# Recognition of an ESX-1 secretion-associated protein by a minibinder

The target was an ESX-1 secretion-associated protein from Streptomycetaceae.

Target sequence: MGDGLKADIGSLRTGGTDFDRIGKDYQSLVDTLQSALTSLEGQDTPPWGDDDLGEKFGVVYEGLRDGMYESMGHLASKLKEIGGGLNNMAKNHEADENFNESMMKQHVANEEAESQRIAQLKRPGV

Starting binder sequence: MRPEAIPTSEEAIRLSEDQLAKIDGYLEFFAGFGEIVSILKKLYNKAAEAKNLGKNLKSKLEH

Structure prediction before any mutation:
């Protein structure tokens, strides 16, 4: 029972750390993608031109690009949130386990003191 | 006598240069997409890593 709870706490803590790292890595890759695409899009005249065809391409491309950024950013944010949540769960379970362990240690100590007291009362010549 | 139905060498050169400039712009944009594809592959792999982590954690926490 205690060993199973400790394994769960460890899994929660490891999962929390891993999800947070993965979420941050994913966001960093999204930022890299945004920089690369911004560089390809240019500053004044887009590479696809400013004629009728180029204008239509630009509208479609920019819509797809922006939707992609939103979806990817949402995933990155959720992974980091999951990581934080798992870490908090591990902390709460660890606190509960430490409290239970402290109460068990005090109970054992009290029983040992009681046993020693009883043994002293049973000594001959007292 | 009038070569209106047949383009001149100068007109062919000018039209060809116009096409080269337009194609060059598209080539430059799409040539940069190799880097974009590489970044998207990294994003895909990272998302797959997250999915696998979720599966493994769910399995460990449910009995």
């Amino acid at each position: 029972m205690g060993d199973g709870l400790k394994a769960d706490i460890g899994s929660l803590r490891t999962g929390g750390t891993d999800f947070d790292r993965i979420g941050k890595d994913y966001q960093s890759l999204v930022d890299t993608l945004q920089s690369a695409l911004t560089s390809l899009e240019g500053q004044d005249t887009p590479p696809w031109g400013d004629d009728d065809l180029g204008e239509k391409f630009g509208v479609v491309y920019e819509g797809l690009r922006d939707g992609m950024y939103e979806s990817m950013g949402h995933l990155a944010s959720k992974l980091k949130e999951i990581g934080g949540g798992l870490n908090n769960m591990a902390k709460n379970h660890e606190a509960d386990e430490n409290f239970n362990e402290s109460m068990m240690k005090q109970h054992v100590a009290n029983e040992e003191a009681e046993s020693q007291r009883i043994a002293q009362l049973k000594r001959p010549g007292v | 006598m009038r070569p209106e139905a047949i383009p001149t060498s100068e007109e062919a050169i000018r039209l060809s240069e116009d096409q080269l400039a337009k194609i060059d712009g598209y080539l430059e944009f799409f040539a940069g997409f190799g880097e974009i594809v590489s970044i998207l592959k990294k994003l895909y792999n990272k998302a797959a890593e997250a999915k696998n982590l979720g599966k493994n954690l769910k399995s460990k926490l449910e009995h």

Every structure described here, and every verdict on a mutation's effect on binding, came from computation rather than measurement.

## The ends of the binder

The first candidate carried K60→E and came out far ahead of the starting design in the prediction. Near the end of the binder's second helix, lysine had only grazed target D8 and S11, whereas glutamate formed a hydrogen bond with S11. The binder also shifted, bringing its M1, E4 and T8 against target H93, M89 and I82, while its Y26 left target W48. The gain may therefore have reflected the new placement as much as the hydrogen bond. This candidate became the reference, the design on which further mutations were made and judged.

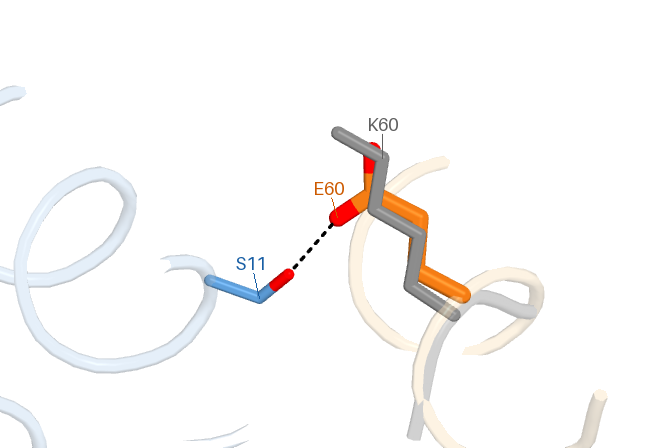
K60→E beside target S11, with the old side chain in gray, the new one in orange and the target in blue. Throughout, dashed lines are the polar contacts of just the one model drawn; only those that persist from model to model count as bonds in the text.

With A5→I, early in the first helix, predicted affinity decreased. Isoleucine rested against target L12, L86 and M89, which alanine had scarcely reached, but binder E4 and T8 lost their contacts with M89 and L86. The branched side chain may have gained its place at its neighbors' expense, and alanine was kept.

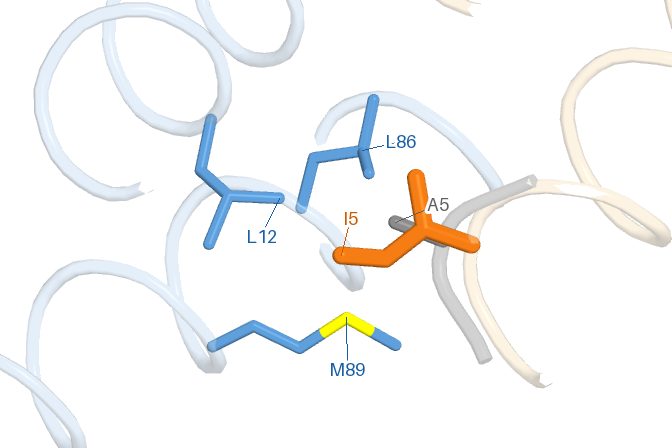
A5→I with target L12, L86 and M89.

## The middle of the helical interface

The pair K22→R and I39→M was predicted to bind much more weakly and was discarded. In the first helix, arginine gained a salt bridge to target D51 and a hydrogen bond to the backbone of target W48. In the second, methionine added target A36 to the existing contacts with T32 and L33. However, the binder moved, and its M1, E4 and T8 lost the contacts acquired with E60, which may have outweighed the local gains.

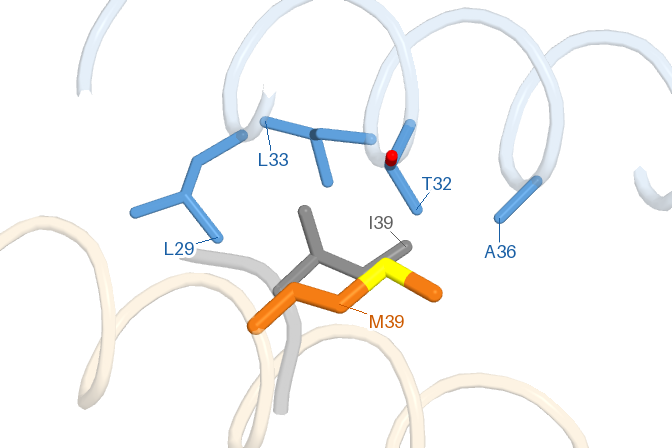
I39→M with target L29, T32, L33 and A36.

Combining Q19→E with L43→A left the next candidate far behind the reference in the prediction. Binder Q19 had hydrogen-bonded to target Y26 and lain against M72 and L75, but glutamate found no lasting partner. Binder L43 had covered a largely nonpolar target patch of Y26, L29, V30, L33 and M72, of which alanine reached only Y26. The binder shifted too, and either mutation could have been responsible.

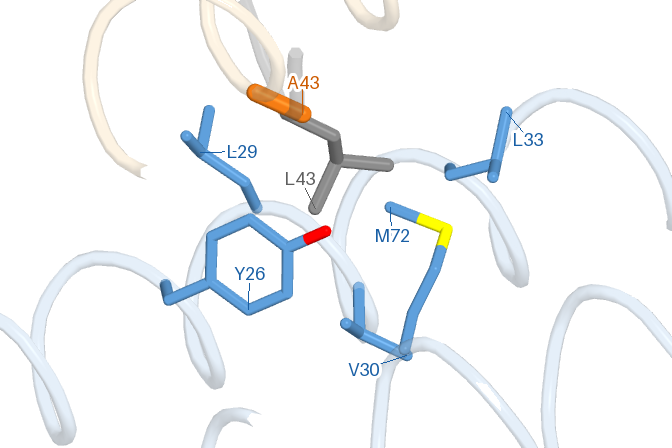
L43→A, made alongside Q19→E, with target Y26, L29, V30, L33 and M72.

When L43→A was paired with R2→K, predicted affinity again fell sharply. Lysine kept the positive charge but not arginine's salt bridge to target D8, and alanine vacated the same patch as before. The repeated result suggested a need for hydrophobic bulk at binder position 43, although L43→A was never tested alone. Neither pair was retained.

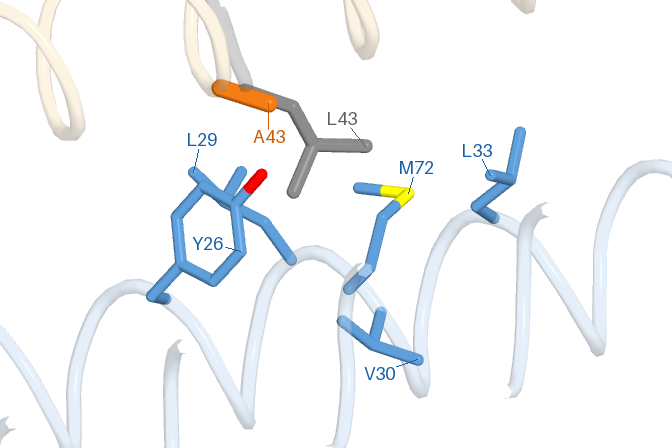
L43→A, made alongside R2→K, with target Y26, L29, V30, L33 and M72.

## The aromatic end of the first helix

A candidate bearing Y26→Q and F29→L was predicted to bind far more weakly. In the reference, binder Y26 lay across target L64, M68 and M72 and hydrogen-bonded to S71, while binder F29 met target F57, Y61 and L64. Glutamine held no persistent contact, and leucine merely brushed target L40. This broad hydrophobic surface appeared to suit the rings, and both were kept.

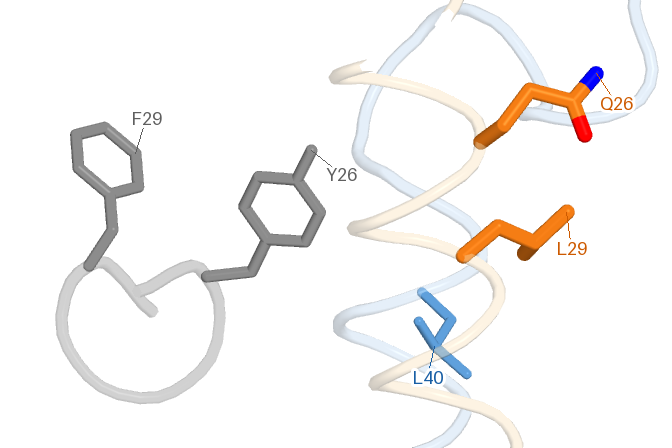
Y26→Q and F29→L near target L40, with the old binder superimposed on the new pose.

F30→A together with K46→M also came out far behind in the prediction and was dropped. Alanine lost all the contacts that phenylalanine had made with target L37, Y61, L64 and M68. On the second helix, methionine preserved lysine's packing against target I22, D25 and Y26 and removed a positive charge near target R21, but it could not form the salt bridge to D25. The costs of losing the ring and the ion pair could not be separated.

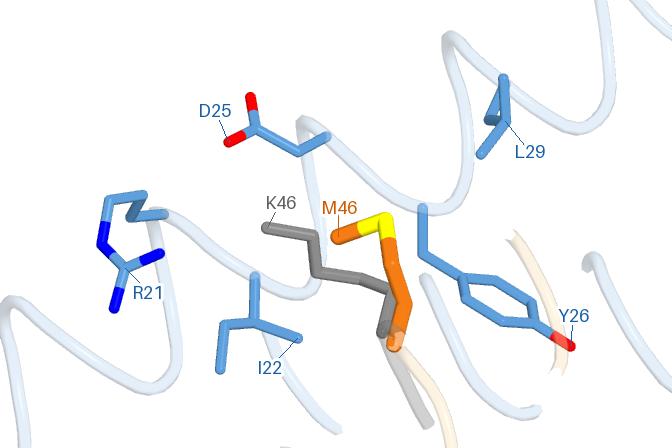
K46→M with target R21, I22, D25, Y26 and L29.

The mutations P7→K and Y26→W gave a candidate predicted to bind more tightly. Binder position 7 had no stable contact with the target before or after. Tryptophan gave up the hydrogen bond to target S71 but lay against that residue as well as L64, M68 and M72, while binder F30 lost touch with L64. The larger ring may have covered this methionine-rich surface better, though replacing proline could also have steadied the first helix. Both mutations joined E60 in the new reference.

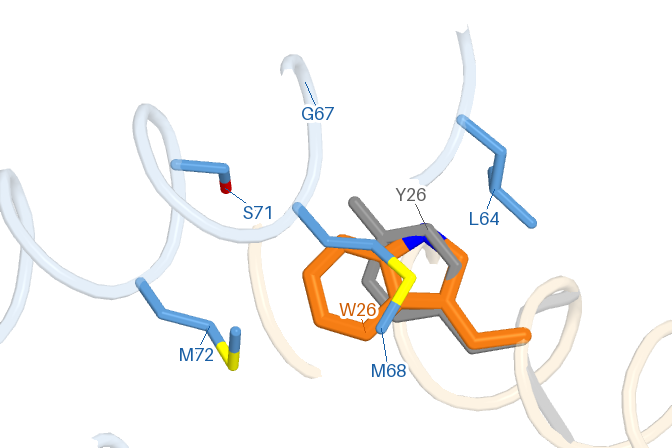
Y26→W with target L64, G67, M68, S71 and M72.

## Polar positions along both helices

E49→D left predicted affinity essentially unchanged and was not adopted. The shorter acid, on the second helix, lost the salt bridge to target R21 and most of the contact with I22. That ion pair seemed to contribute little, as is common where water competes for charged groups.

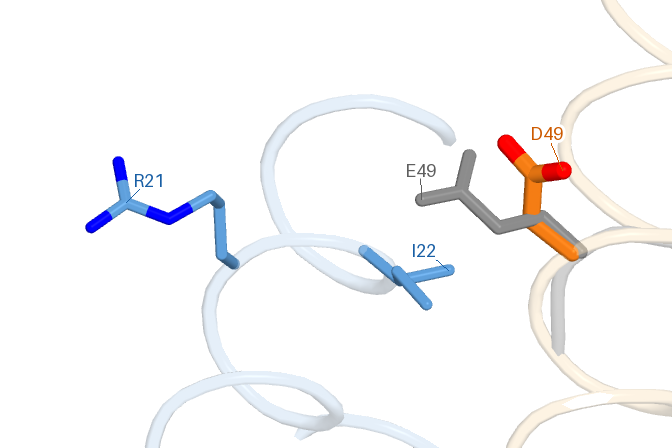
E49→D with target R21 and I22.

The T8→L candidate came out level with the reference in the prediction. Leucine retained threonine's contacts with target I82 and L86 and extended to G85 and M89. Farther along the first helix, binder Q19 and W26 each lost an interaction with target S71, perhaps cancelling the benefit. Threonine stayed.

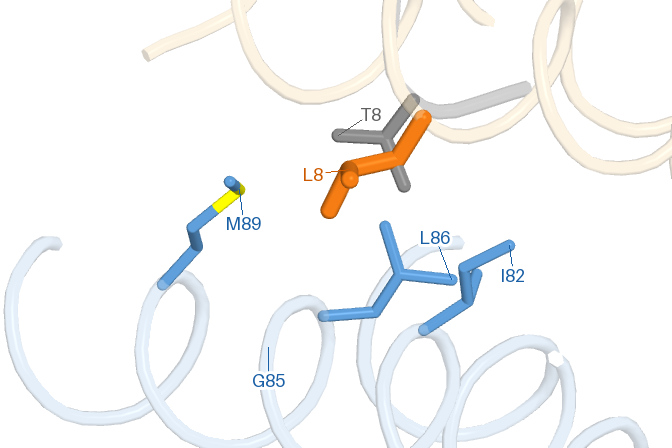
T8→L with target I82, G85, L86 and M89.

Making E11→D and A12→G together produced a large decrease in predicted affinity. Aspartate did not maintain the salt bridge to target K78, glycine lost alanine's contact with target F19, and the binder moved, loosening its N-terminal contacts. Both replacements also favor helices less than the original residues, so a less stable first helix may have contributed. Neither was carried forward.

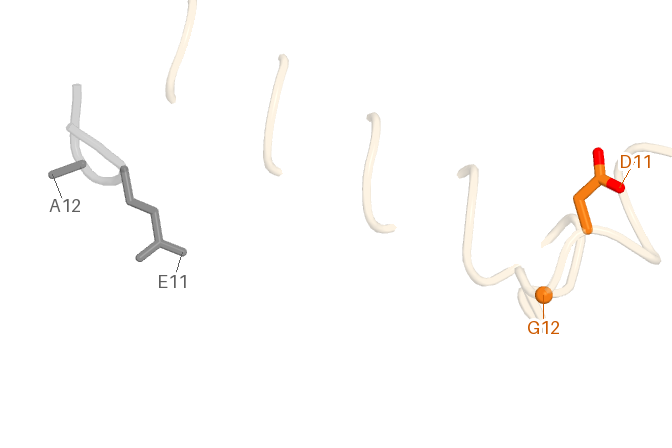
E11→D and A12→G, with the old binder overlaid on the new pose and no target residue near enough to draw.

With K42→F, the binder was predicted to bind about as tightly as before. The ring leaned on target L29, just as lysine had, and found no further partner. Lysine's hydrocarbon stem was apparently sufficient at this second-helix site, and the reference stood.

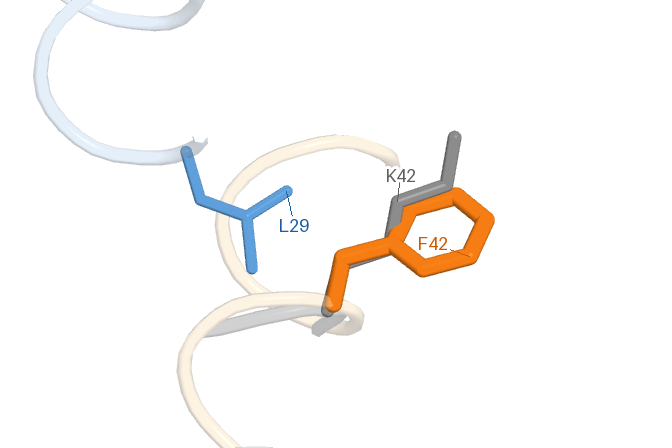
K42→F beside target L29.

R2→Y made no appreciable difference to predicted affinity. Tyrosine exchanged the salt bridge to target D8 for packing against D8, L12 and H93, while binder M1 lost its own contact with H93. One kind of interaction seemed to substitute for another, and arginine was retained.

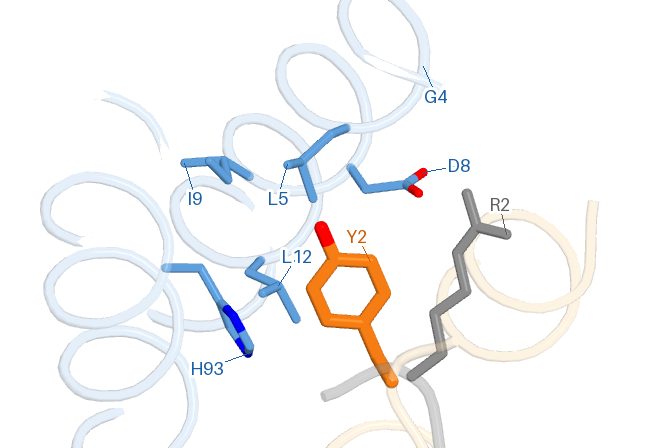
R2→Y among target residues including D8, L12 and H93.

The candidate with Q19→Y came out behind in the prediction. Tyrosine kept the hydrogen bond to the backbone of target S71 and added one to H74, but lost glutamine's bonds to the side chains of target Y26 and S71 and its contact with M72. Glutamine, which was kept, can both donate and accept hydrogen bonds through a compact amide. That may explain why neither this bulky ring nor the earlier glutamate reproduced its network.

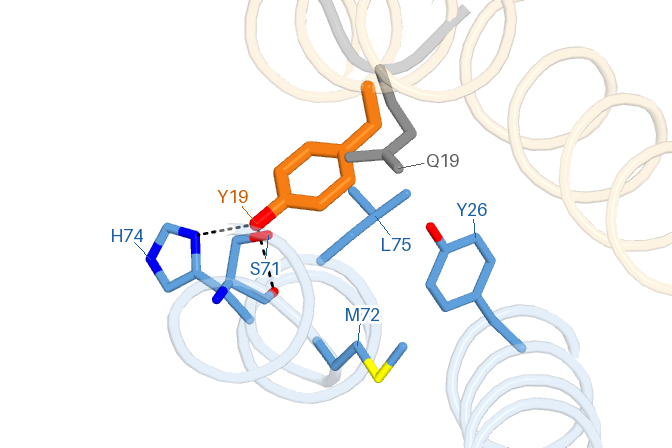
Q19→Y with target Y26, S71, M72, H74 and L75.

## The connecting loop and the hydrophobic face

For F33→L with E49→N, predicted affinity held roughly steady. Leucine, in the binder's loop, no longer reached target P47, and asparagine lost the salt bridge to target R21. Neither contact appeared essential, in agreement with the result for E49→D. The reference remained as it was.

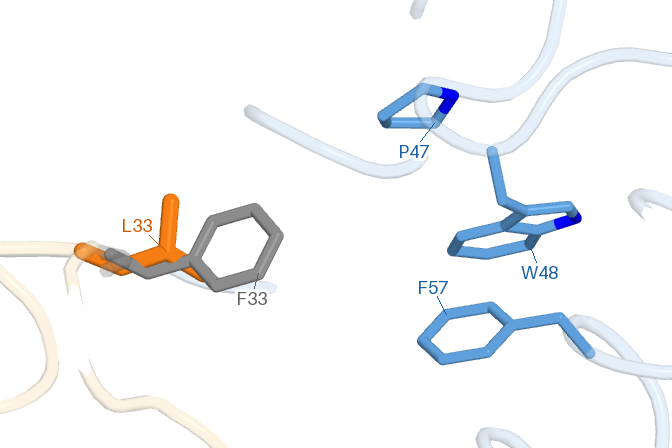
F33→L with target P47, W48 and F57.

W26→H combined with F30→R was predicted to bind much more weakly and was set aside. Neither new side chain settled against the target, whereas the original rings had together covered its L37, Y61, L64, M68, S71 and M72. Binder E11 also lost its salt bridge to target K78. A smaller polar ring and a charged group were probably poor matches for this oily surface, though their separate effects were unknown.

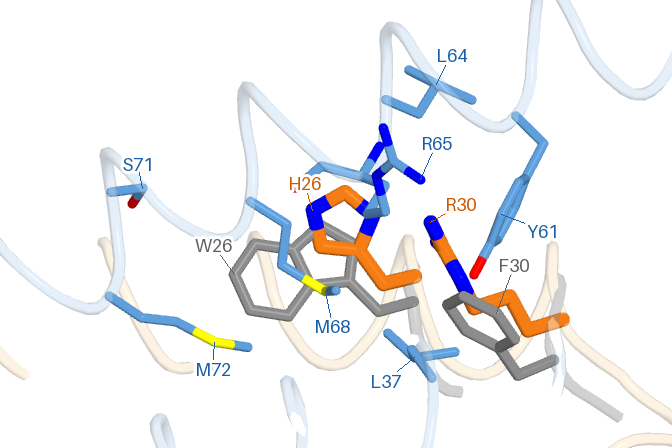
W26→H and F30→R among target residues including L37, Y61, L64, M68 and M72.

L53→Y tied approximately with the reference in the prediction and was not kept. On the second helix, tyrosine touched the same target residues as leucine: D18, F19 and I22. The site seemed to have room for a ring without offering it anything more.

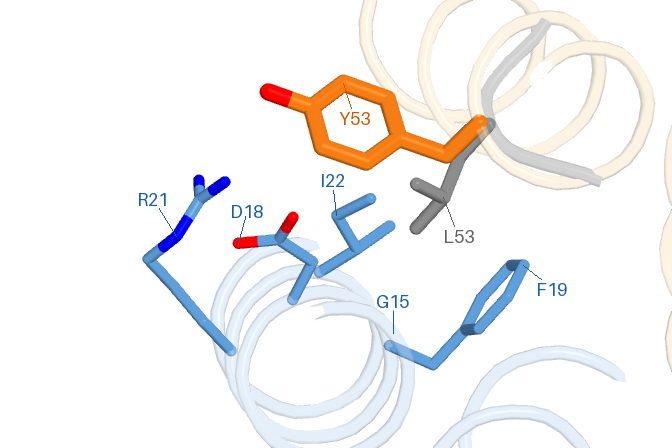
L53→Y with target G15, D18, F19, R21 and I22.

## The first helix opposite target K78 and M68

A candidate with E11→V and W26→I fell far behind in the prediction and was discarded. Valine could not pair with target K78 and only skimmed I82, while isoleucine retained just M68 from tryptophan's footprint on the target. Either loss might have mattered, as might placing two β-branched residues in a helix.

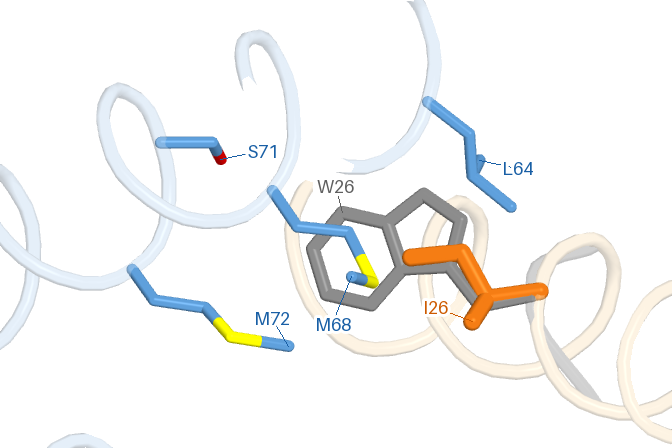
W26→I with target L64, M68, S71 and M72.

E11→P alone greatly decreased predicted affinity and was not adopted. The salt bridge to target K78 disappeared and the binder shifted, its W26 moving to the backbone of target P47 and W48 as its M1, R2 and E4 lost their partners. Every replacement of E11 had removed this bridge in a candidate predicted to be much weaker, suggesting that it helped position the helix. Proline could also have distorted the helix directly.

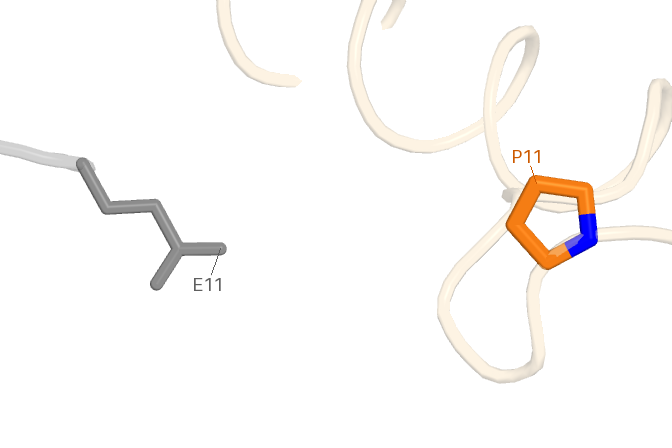
E11→P, with the old binder overlaid on the new pose and no target residue close enough to show.

## The interface as a whole

The best design carried P7→K, Y26→W and K60→E, and was predicted to bind far more tightly than the starting binder, with a confidently modelled interface.

Final binder sequence: MRPEAIKTSEEAIRLSEDQLAKIDGWLEFFAGFGEIVSILKKLYNKAAEAKNLGKNLKSELEH

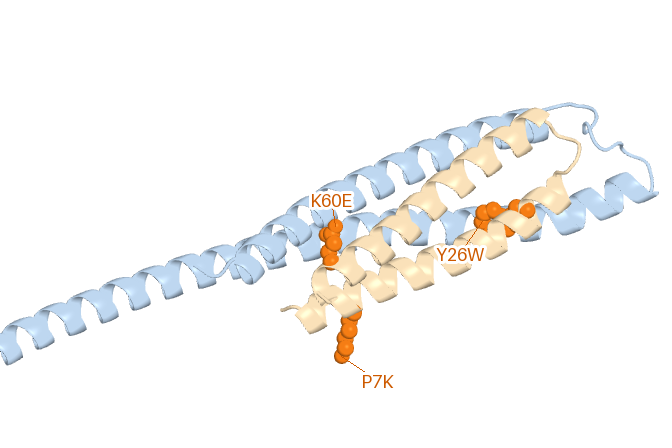
The whole final complex, with the target in pale blue, the binder in pale orange and the side chains changed from the start as orange spheres.

The predictions favored a binder that laid two helices along the target's extended hydrophobic face. That meant aromatic rings at binder positions 26, 29 and 30, against the target surface around Y61, L64 and M68, and a substantial aliphatic side chain at 43, against target L29, V30 and L33. Most of this evidence came from paired mutations. Single mutations supported three polar choices in the binder: glutamate at 11 facing target K78, glutamine at 19 between target Y26 and S71, and glutamate at 60 beside target S11.

Binder positions 8, 33, 42, 49 and 53 tolerated the replacements tried, and position 2 accepted tyrosine, all without a predicted gain. The predictions disfavored bulkier residues at 5 and 19, proline at 11, and combinations that shrank the main hydrophobic side chains or made them polar. They also disfavored trading the binder's N-terminal contacts near target M89 and H93 for new ones around target W48 and D51.